# Reviewing nanobody substitutions against a glutathione binding-like protein

An aspartate on one of the target's helices stood out in the starting model, with the nanobody's CDR2 loop gathered around it. The target was a glutathione binding-like protein from Hyphomicrobiales, and the binder was a 125-residue VHH. Every structure and binding outcome here came from computation, not experiment.

Target sequence: MQPEGSTGRYRQQSWLNFIASELHKMYSPWLFHPEYGTQAQDVARQKIAERLGVVESHLAKSGPYLAGERFSAADAYLFTIVGWSAFTKVDLTAFPQLRAFMDRVGARPNVRAAMQAEGMKIAA

Starting binder: QVQLVESGGGVVQTGDSLMLSCTVSGHTFGIFWSGWFRQTPRKQREFVAAISRYGSVTIYGNSVKGRFTVSRDNAKNMVYLRMNSLKPEDTAVYFCAVGVMYSDYIPDPDEYNYWGQGTQVTVSS

Co-folded model of the target and the binder:
Amino acid sequence: MQPEGSTGRYRQQSWLNFIASELHKMYSPWLFHPEYGTQAQDVARQKIAERLGVVESHLAKSGPYLAGERFSAADAYLFTIVGWSAFTKVDLTAFPQLRAFMDRVGARPNVRAAMQAEGMKIAA
Amino acid sequence: QVQLVESGGGVVQTGDSLMLSCTVSGHTFGIFWSGWFRQTPRKQREFVAAISRYGSVTIYGNSVKGRFTVSRDNAKNMVYLRMNSLKPEDTAVYFCAVGVMYSDYIPDPDEYNYWGQGTQVTVSS
């Protein structure tokens, strides 16, 4: 990870903390465990949508990545967590900047290599 | 295993519009490009349009640019092709296809791993 000086490293860490506490913990314990019931899952999806709105607004004002012009670990983490939306029925229609971010990160060579390896495993 | 089913084909008149739909089901993890191709008898399969996983990038073949629009609805696992200002030259079997890997060579059919059976579009003079 290449920091952009002390300010860039601080911004990256802030986003890592946000993703871990506000998104990952809302996806994982609720949406992957149907034993918690549909009402709890619906609330989790609503809370996820609120947090994705924060990400959306940020990406609309700043870009192309969370901490600025350079790709960082925060972007990889966001990409991984938001990628779970397909499995967890989280609707991304309202978030065009986030969707552009997902396509942008997915097109990066190192991310493409990881997706290719996972795709070959799933296709076999 | 990914399954693709096209629908919406038919017979229309020159100048008409038509919308094709593609339902994508199965193990869709890792799919990046969804595309439309078309084929007439005795010709190679022609690239028509493609759209990225999250819809932010669209690519069109030169013969359809400005007339056709590709779109998607990920909540319904649907990919669409709206065809406006249809010409007899647009008569073909239209195929939906998906690639499980990102590629810079999006018009190349060899970059697509799964294909539908096709739907016929016929444009009368």
């Amino acid at each position: 990870m290449q920091p952009e000086g002390s300010t860039g490293r601080y911004r990256q860490q802030s986003w890592l903390n946000f993703i871990a506490s506000e998104l990952h913990k809302m996806y994982s314990p609720w949406l992957f465990h149907p034993e918690y019931g549909t009402q709890a899952q619906d609330v989790a999806r609503q809370k996820i949508a609120e947090r994705l709105g924060v990400v959306e607004s940020h990406l609309a004002k700043s870009g192309p990545y969370l901490a600025g012009e350079r790709f960082s670990a925060a972007d990889a983490y966001l990409f991984t967590i938001v990628g779970w939306s397909a499995f967890t029925k989280v609707d991304l229609t309202a978030f065009p900047q986030l969707r552009a971010f997902m396509d942008r990160v997915g097109a990066r060579p190192n991310v493409r290599a990881a997706m290719q390896a996972e795709g070959m495993k799933i296709a076999a | 295993q990914v399954q693709l089913v096209e629908s919406g084909g038919g017979v229309v008149q020159t100048g008409d519009s038509l919308m094709l739909s593609c339902t994508v089901s199965g193990h869709t993890f890792g799919i990046f490009w969804s595309g439309w191709f078309r084929q007439t008898p005795r010709k190679q399969r022609e690239f028509v349009a493609a759209i990225s996983r999250y819809g932010s990038v669209t690519i069109y073949g030169n013969s359809v640019k400005g007339r056709f629009t590709v779109s998607r609805d990920n909540a319904k696992n649907m990919v669409y092709l709206r065809m406006n200002s249809l010409k007899p030259e647009d008569t073909a079997v239209y195929f939906c296809a998906v690639g499980v890997m990102y590629s810079d060579y999006i018009p190349d059919p060899d970059e697509y791993n799964y294909w539908g059976q096709g739907t016929q579009v016929t444009v009368s003079s």

Residues are numbered sequentially along each chain, not by an antibody scheme, which makes that aspartate D103. In each round, a script made substitutions in the template, the best design up to that point.

## Round 1: R53->Y

Binder R53, in CDR2, only brushed target A86 and D103. As a result of the change to tyrosine, some predicted affinity was lost, and the template stood. The variant could not be placed reliably, and arginine's faint contacts did not explain why.

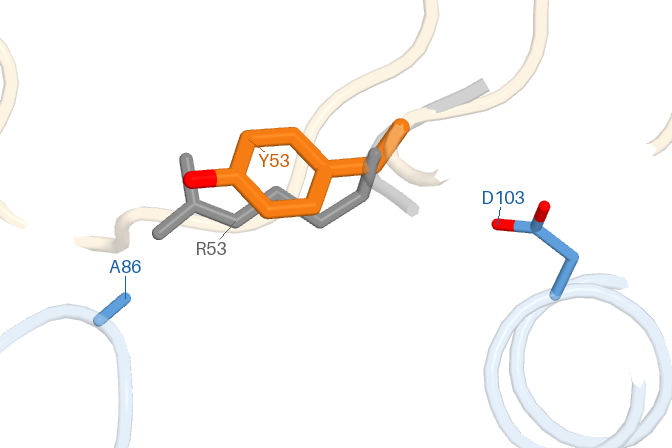
Binder R53->Y beside target A86 and D103, with the old side chain gray, the new one orange and the target's residues blue. These views use one predicted model apiece and draw its polar contacts as dashes; only those that persist from model to model count as bonds in the text.

## Round 2: F32->Y, Y54->F and S56->N

In CDR1, F32 lay against target D103, G106 and A107. In CDR2, Y54 touched target L92, R99, M102 and D103, while S56 touched A100 and hydrogen-bonded to D103. Taken together, the substitutions lowered predicted affinity relative to the template and were dropped. No trustworthy pose emerged. Adding one ring hydroxyl, removing another or replacing the serine could each have disturbed the fit.

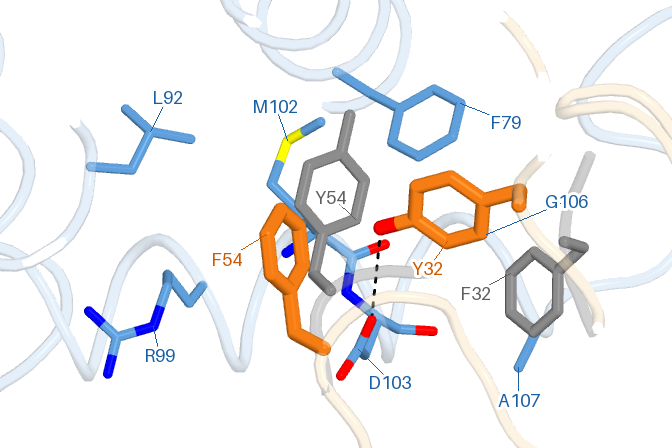
Binder Y54->F and F32->Y among target L92, R99, M102, D103 and G106.

## Round 3: R53->H

CDR2's R53, still just grazing target A86 and D103, became histidine. Afterward, the binder was predicted to hold the target more loosely than the template did, so arginine stayed. The binding geometry was uncertain. Both rings tried here had fared worse, perhaps because the loop benefited from arginine's flexibility or charge.

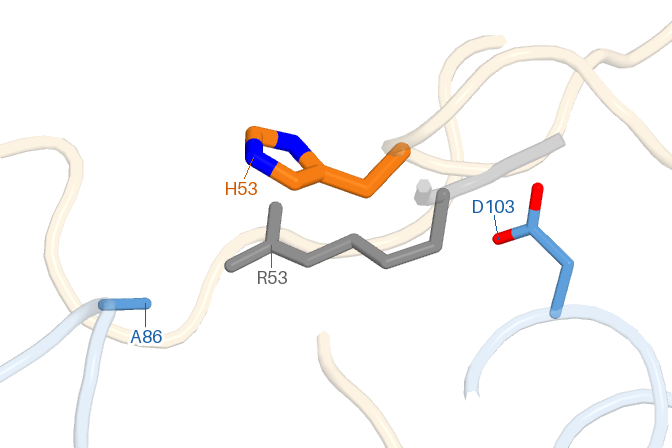
Binder R53->H near target A86 and D103.

## Round 4: S52->W

S52, in CDR2, hydrogen-bonded to target D103. Replacing it with tryptophan cost predicted affinity, and the template was kept. The model found no convincing arrangement. An indole probably needed more room than existed where the loop met the helix.

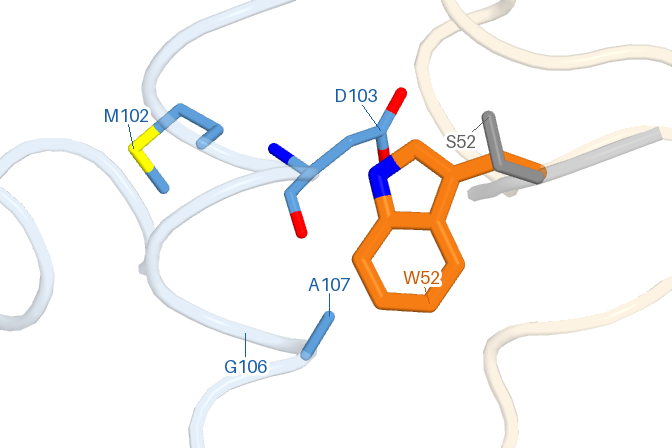
Binder S52->W, laid onto the earlier design's pose, with target M102, D103, G106 and A107.

## Round 5: S52->K

The same serine, with its hydrogen bond to target D103, became lysine. Relative to the template, computed affinity was lowered, and the substitution was discarded. Lysine can pair with aspartate, but no dependable pose supported that here. As with tryptophan, size was the likely obstacle.

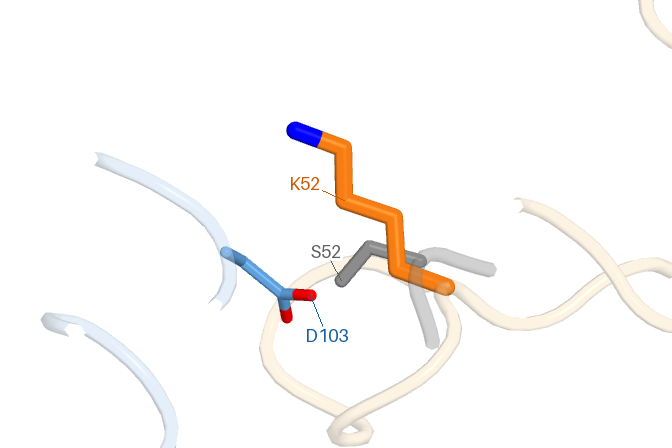
Binder S52->K next to target D103.

## Round 6: Y54->H, Y102->V and Y114->N

CDR2's Y54 rested on target L92, R99, M102 and D103. In CDR3, Y102 met target A107 and R112, and Y114 skimmed A123. After these substitutions, the binder's modelled hold was looser than the template's, and none was retained. The complex was poorly defined. Losing the broad packing of Y54 was a plausible cause, but it could not be separated from the other changes.

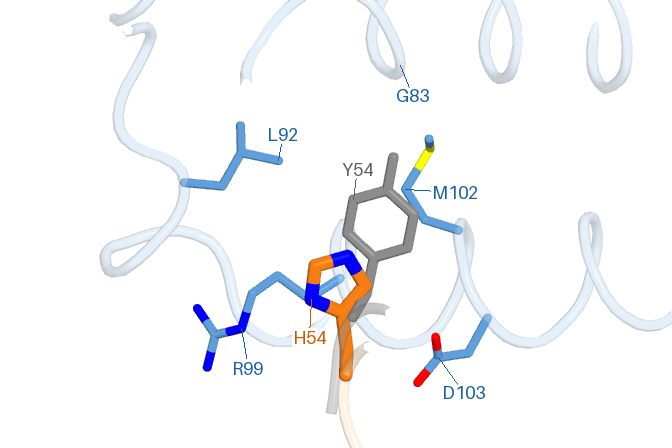
Binder Y54->H among target G83, L92, R99, M102 and D103.

## Round 7: F29->S

F29, in CDR1, leaned on target F87, E118 and I122. As a result of the change to serine, predicted affinity was gained, and this design became the template.

The pose shifted, and of those partners S29 kept only F87. Binder W33 now reached target A107, and binder V57 reached D103 and A107. Meanwhile, Y54 lost its backbone hydrogen bond to target R99, and Y102 left A107. Removing the ring may have let the whole binder settle more favorably against the helix.

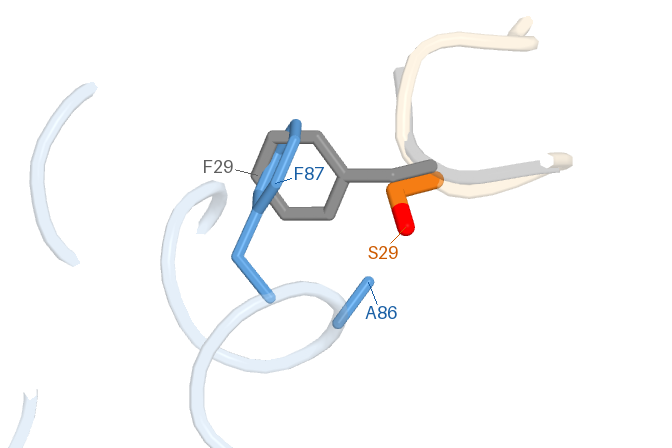
Binder F29->S near target A86 and F87, with the old binder laid onto the new pose.

## Round 8: S52->A

In the new template, CDR2's S52 both pressed against target D103 and hydrogen-bonded to it. With alanine there, predicted affinity was raised, and the substitution was carried forward.

A52 kept the packing without the hydrogen bond. Elsewhere, binder S29 gained a hydrogen bond to the backbone of target A86, and V57 let go of target A107. Alongside the tryptophan and lysine results, this suggested that a compact fit mattered more than a polar partner. A hydroxyl must shed water to bond at an interface, so its net contribution can be small.

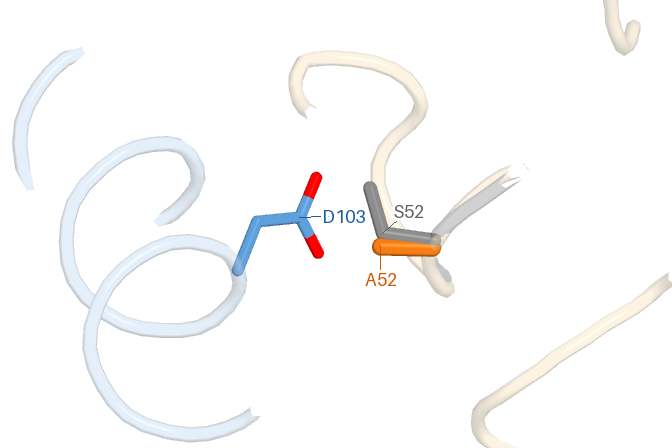
Binder S52->A beside target D103.

## Round 9: Y102->P

CDR3's Y102 by now lay against target F79, R112 and M115. After the change to proline, the binder was expected to hold on about as tightly as the template, which stayed in place.

P102 touched F79 and made a backbone hydrogen bond to R112, while binder D104 gained one to the backbone of target N110. These bonds, and perhaps a stiffer loop, may have offset the lost aromatic surface.

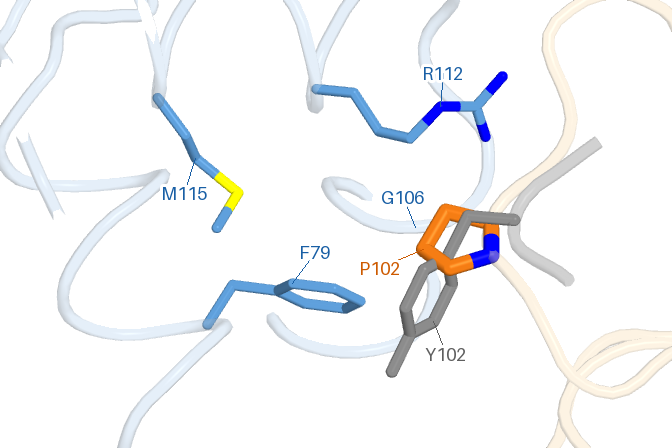
Binder Y102->P with target F79, G106, R112 and M115.

## Round 10: V57->I

V57, in CDR2, sat against target D103. As a result of lengthening it to isoleucine, some computed affinity was lost, and valine remained.

I57 still touched D103, but contacts changed farther away. Binder S29 lost its packing and hydrogen bond with target A86, and Y102 traded target F79 for P109 and N110. The extra carbon may have nudged the neighboring loops away from better positions.

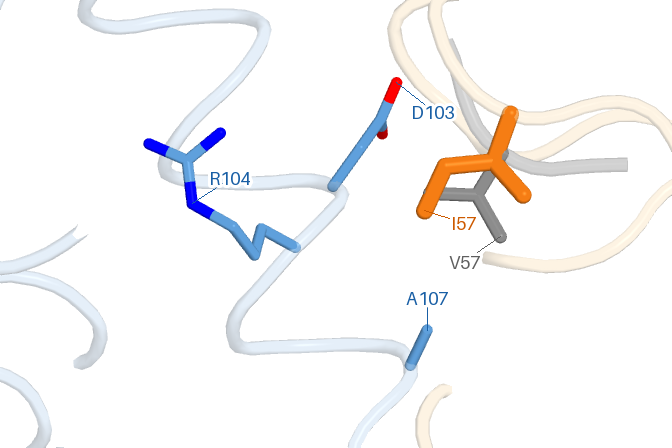
Binder V57->I near target D103, R104 and A107.

## Round 11: G99->K, S103->W and D104->G

All three positions lay in the binder's CDR3. G99 and S103 had no lasting target contact, and D104 only grazed target P109 and R112. Considered against the template, this variant had lower predicted affinity and was set aside.

W103 packed against target F79, V111 and R112, while K99 and G104 found no consistent partner. The pose shifted, and binder S29 lost its hold on target A86 and F87. New CDR3 packing seemed to come at CDR1's expense, though no single substitution could be blamed.

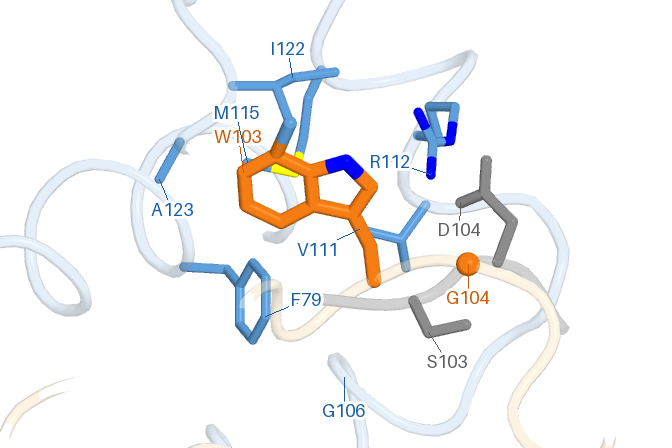
Binder S103->W and D104->G near target F79, V111 and R112, with the old binder laid onto the new pose.

## Round 12: S29->F, S56->K and G99->R

CDR1's S29 touched target A86 and F87 and bonded to the A86 backbone. CDR2's S56 touched target A100 and D103, bonding to the latter through side chain and backbone. CDR3's G99 had no stable partner. After these substitutions, the binder was predicted to hold on far more loosely than the template, and all were rejected.

F29 kept only F87, and the binder's new arginine stayed unengaged. K56 lost the side-chain bond to D103 and brought a positive charge close to target R99. Repulsion probably compounded the cost of undoing the favorable change at position 29.

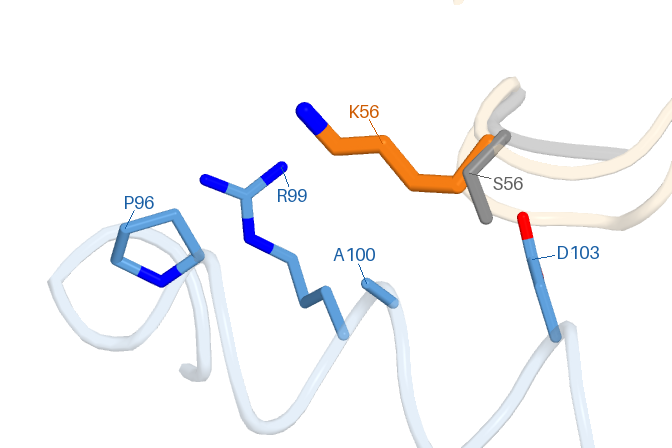
Binder S56->K among target P96, R99, A100 and D103.

## Round 13: F32->M

F32, in CDR1, rested on target D103 and G106. Exchanging it for methionine resulted in a loss of modelled affinity, so phenylalanine was kept.

M32 touched target F79 instead, and binder R53 lost its backbone hydrogen bond to D103. A flat ring likely covered the helix surface at glycine better than a flexible chain did, and may also have braced CDR2.

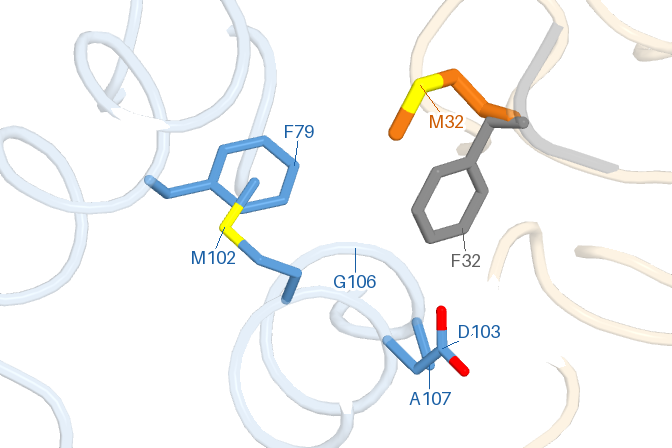
Binder F32->M with target F79, M102, D103, G106 and A107.

## Round 14: F32->Y, S56->T and Y102->I

Binder F32 contacted target D103 and G106, S56 contacted A100 and bonded to D103, and Y102 contacted F79, R112 and M115. With one substitution in each CDR, predicted affinity was neither raised nor lowered, and the template was unchanged.

Y32 merely brushed target G83 and M102, while T56 preserved serine's interactions. I102 kept tyrosine's partners and added target I122 and a backbone hydrogen bond to R112. Binder W33 gained packing and a hydrogen bond at target G106, and binder D104 bonded backbone to backbone with N110. These gains may have balanced the weaker packing at position 32.

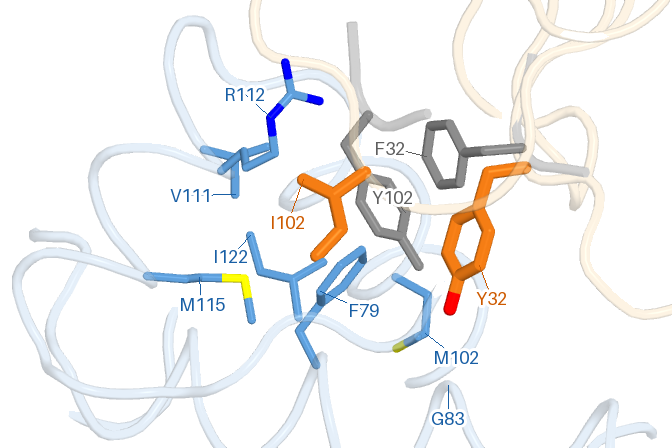
Binder Y102->I and F32->Y among target F79, G83, M102, R112, M115 and I122.

## Round 15: S56->Y, Y102->P and D110->S

CDR2's S56 lay against target A100 and hydrogen-bonded to D103. In CDR3, Y102 met target F79, R112 and M115, while D110 made no persistent contact. After these substitutions, the binder was predicted to hold the target more tightly than the template did, and it became the new template.

Y56 gave up the side-chain bond to D103 but kept the backbone bond and packing, and it added both packing and a hydrogen bond with target R99. P102 nestled among target F79, G106, V111 and M115, with a backbone bond to R112. Binder S110 had no steady partner. Since proline alone had been neutral, Y56 was a plausible source of the gain, but it was never tested separately.

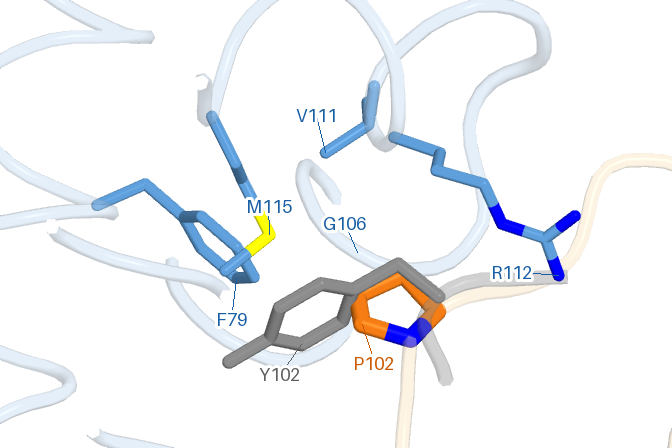
Binder Y102->P among target F79, G106, V111, R112 and M115.

## The design carrying F29->S, S52->A, S56->Y, Y102->P and D110->S

The round 15 design was the best overall. Its predicted binding was far better than the starting binder's, and its interface was modelled with moderate confidence.

Final binder: QVQLVESGGGVVQTGDSLMLSCTVSGHTSGIFWSGWFRQTPRKQREFVAAIARYGYVTIYGNSVKGRFTVSRDNAKNMVYLRMNSLKPEDTAVYFCAVGVMPSDYIPDPSEYNYWGQGTQVTVSS

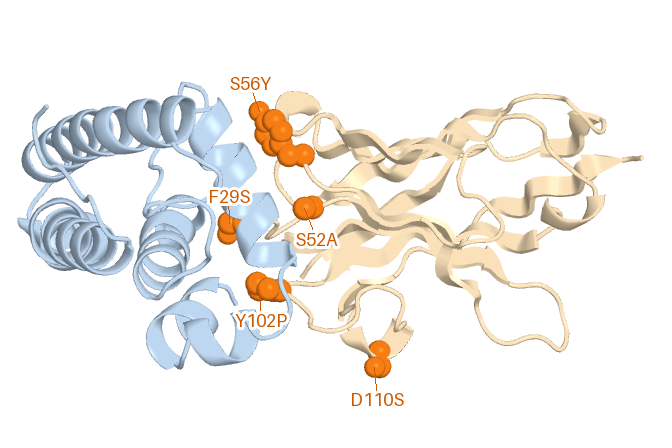
The whole final complex, with the target pale blue, the binder pale orange and side chains that differ from the start as orange spheres.

## What the predictions favored

The interface centered on target D103, which was held by backbone hydrogen bonds from binder residues 53 through 56. Around it, the predictions favored alanine at 52, arginine over the rings tried at 53, and valine over isoleucine at 57. Binder Y54 covered target L92, R99 and M102, and Y56 also engaged R99, although both positions were varied only in combinations.

In CDR1, the models preferred a small serine at 29, beside target A86 and F87, and phenylalanine at 32, over G106. CDR3 position 102 was more permissive, with tyrosine, proline or isoleucine offering nonpolar surface to the patch around target F79. At the edge, binder D104 bonded to the backbone of target N110, and binder E111 formed a salt bridge with R112.

The predictions argued against long or bulky side chains at 52, phenylalanine at 29 and methionine at 32. More tentatively, they disfavored a positive charge at 56, near target R99, and extra CDR3 bulk that pulled CDR1 from its contacts.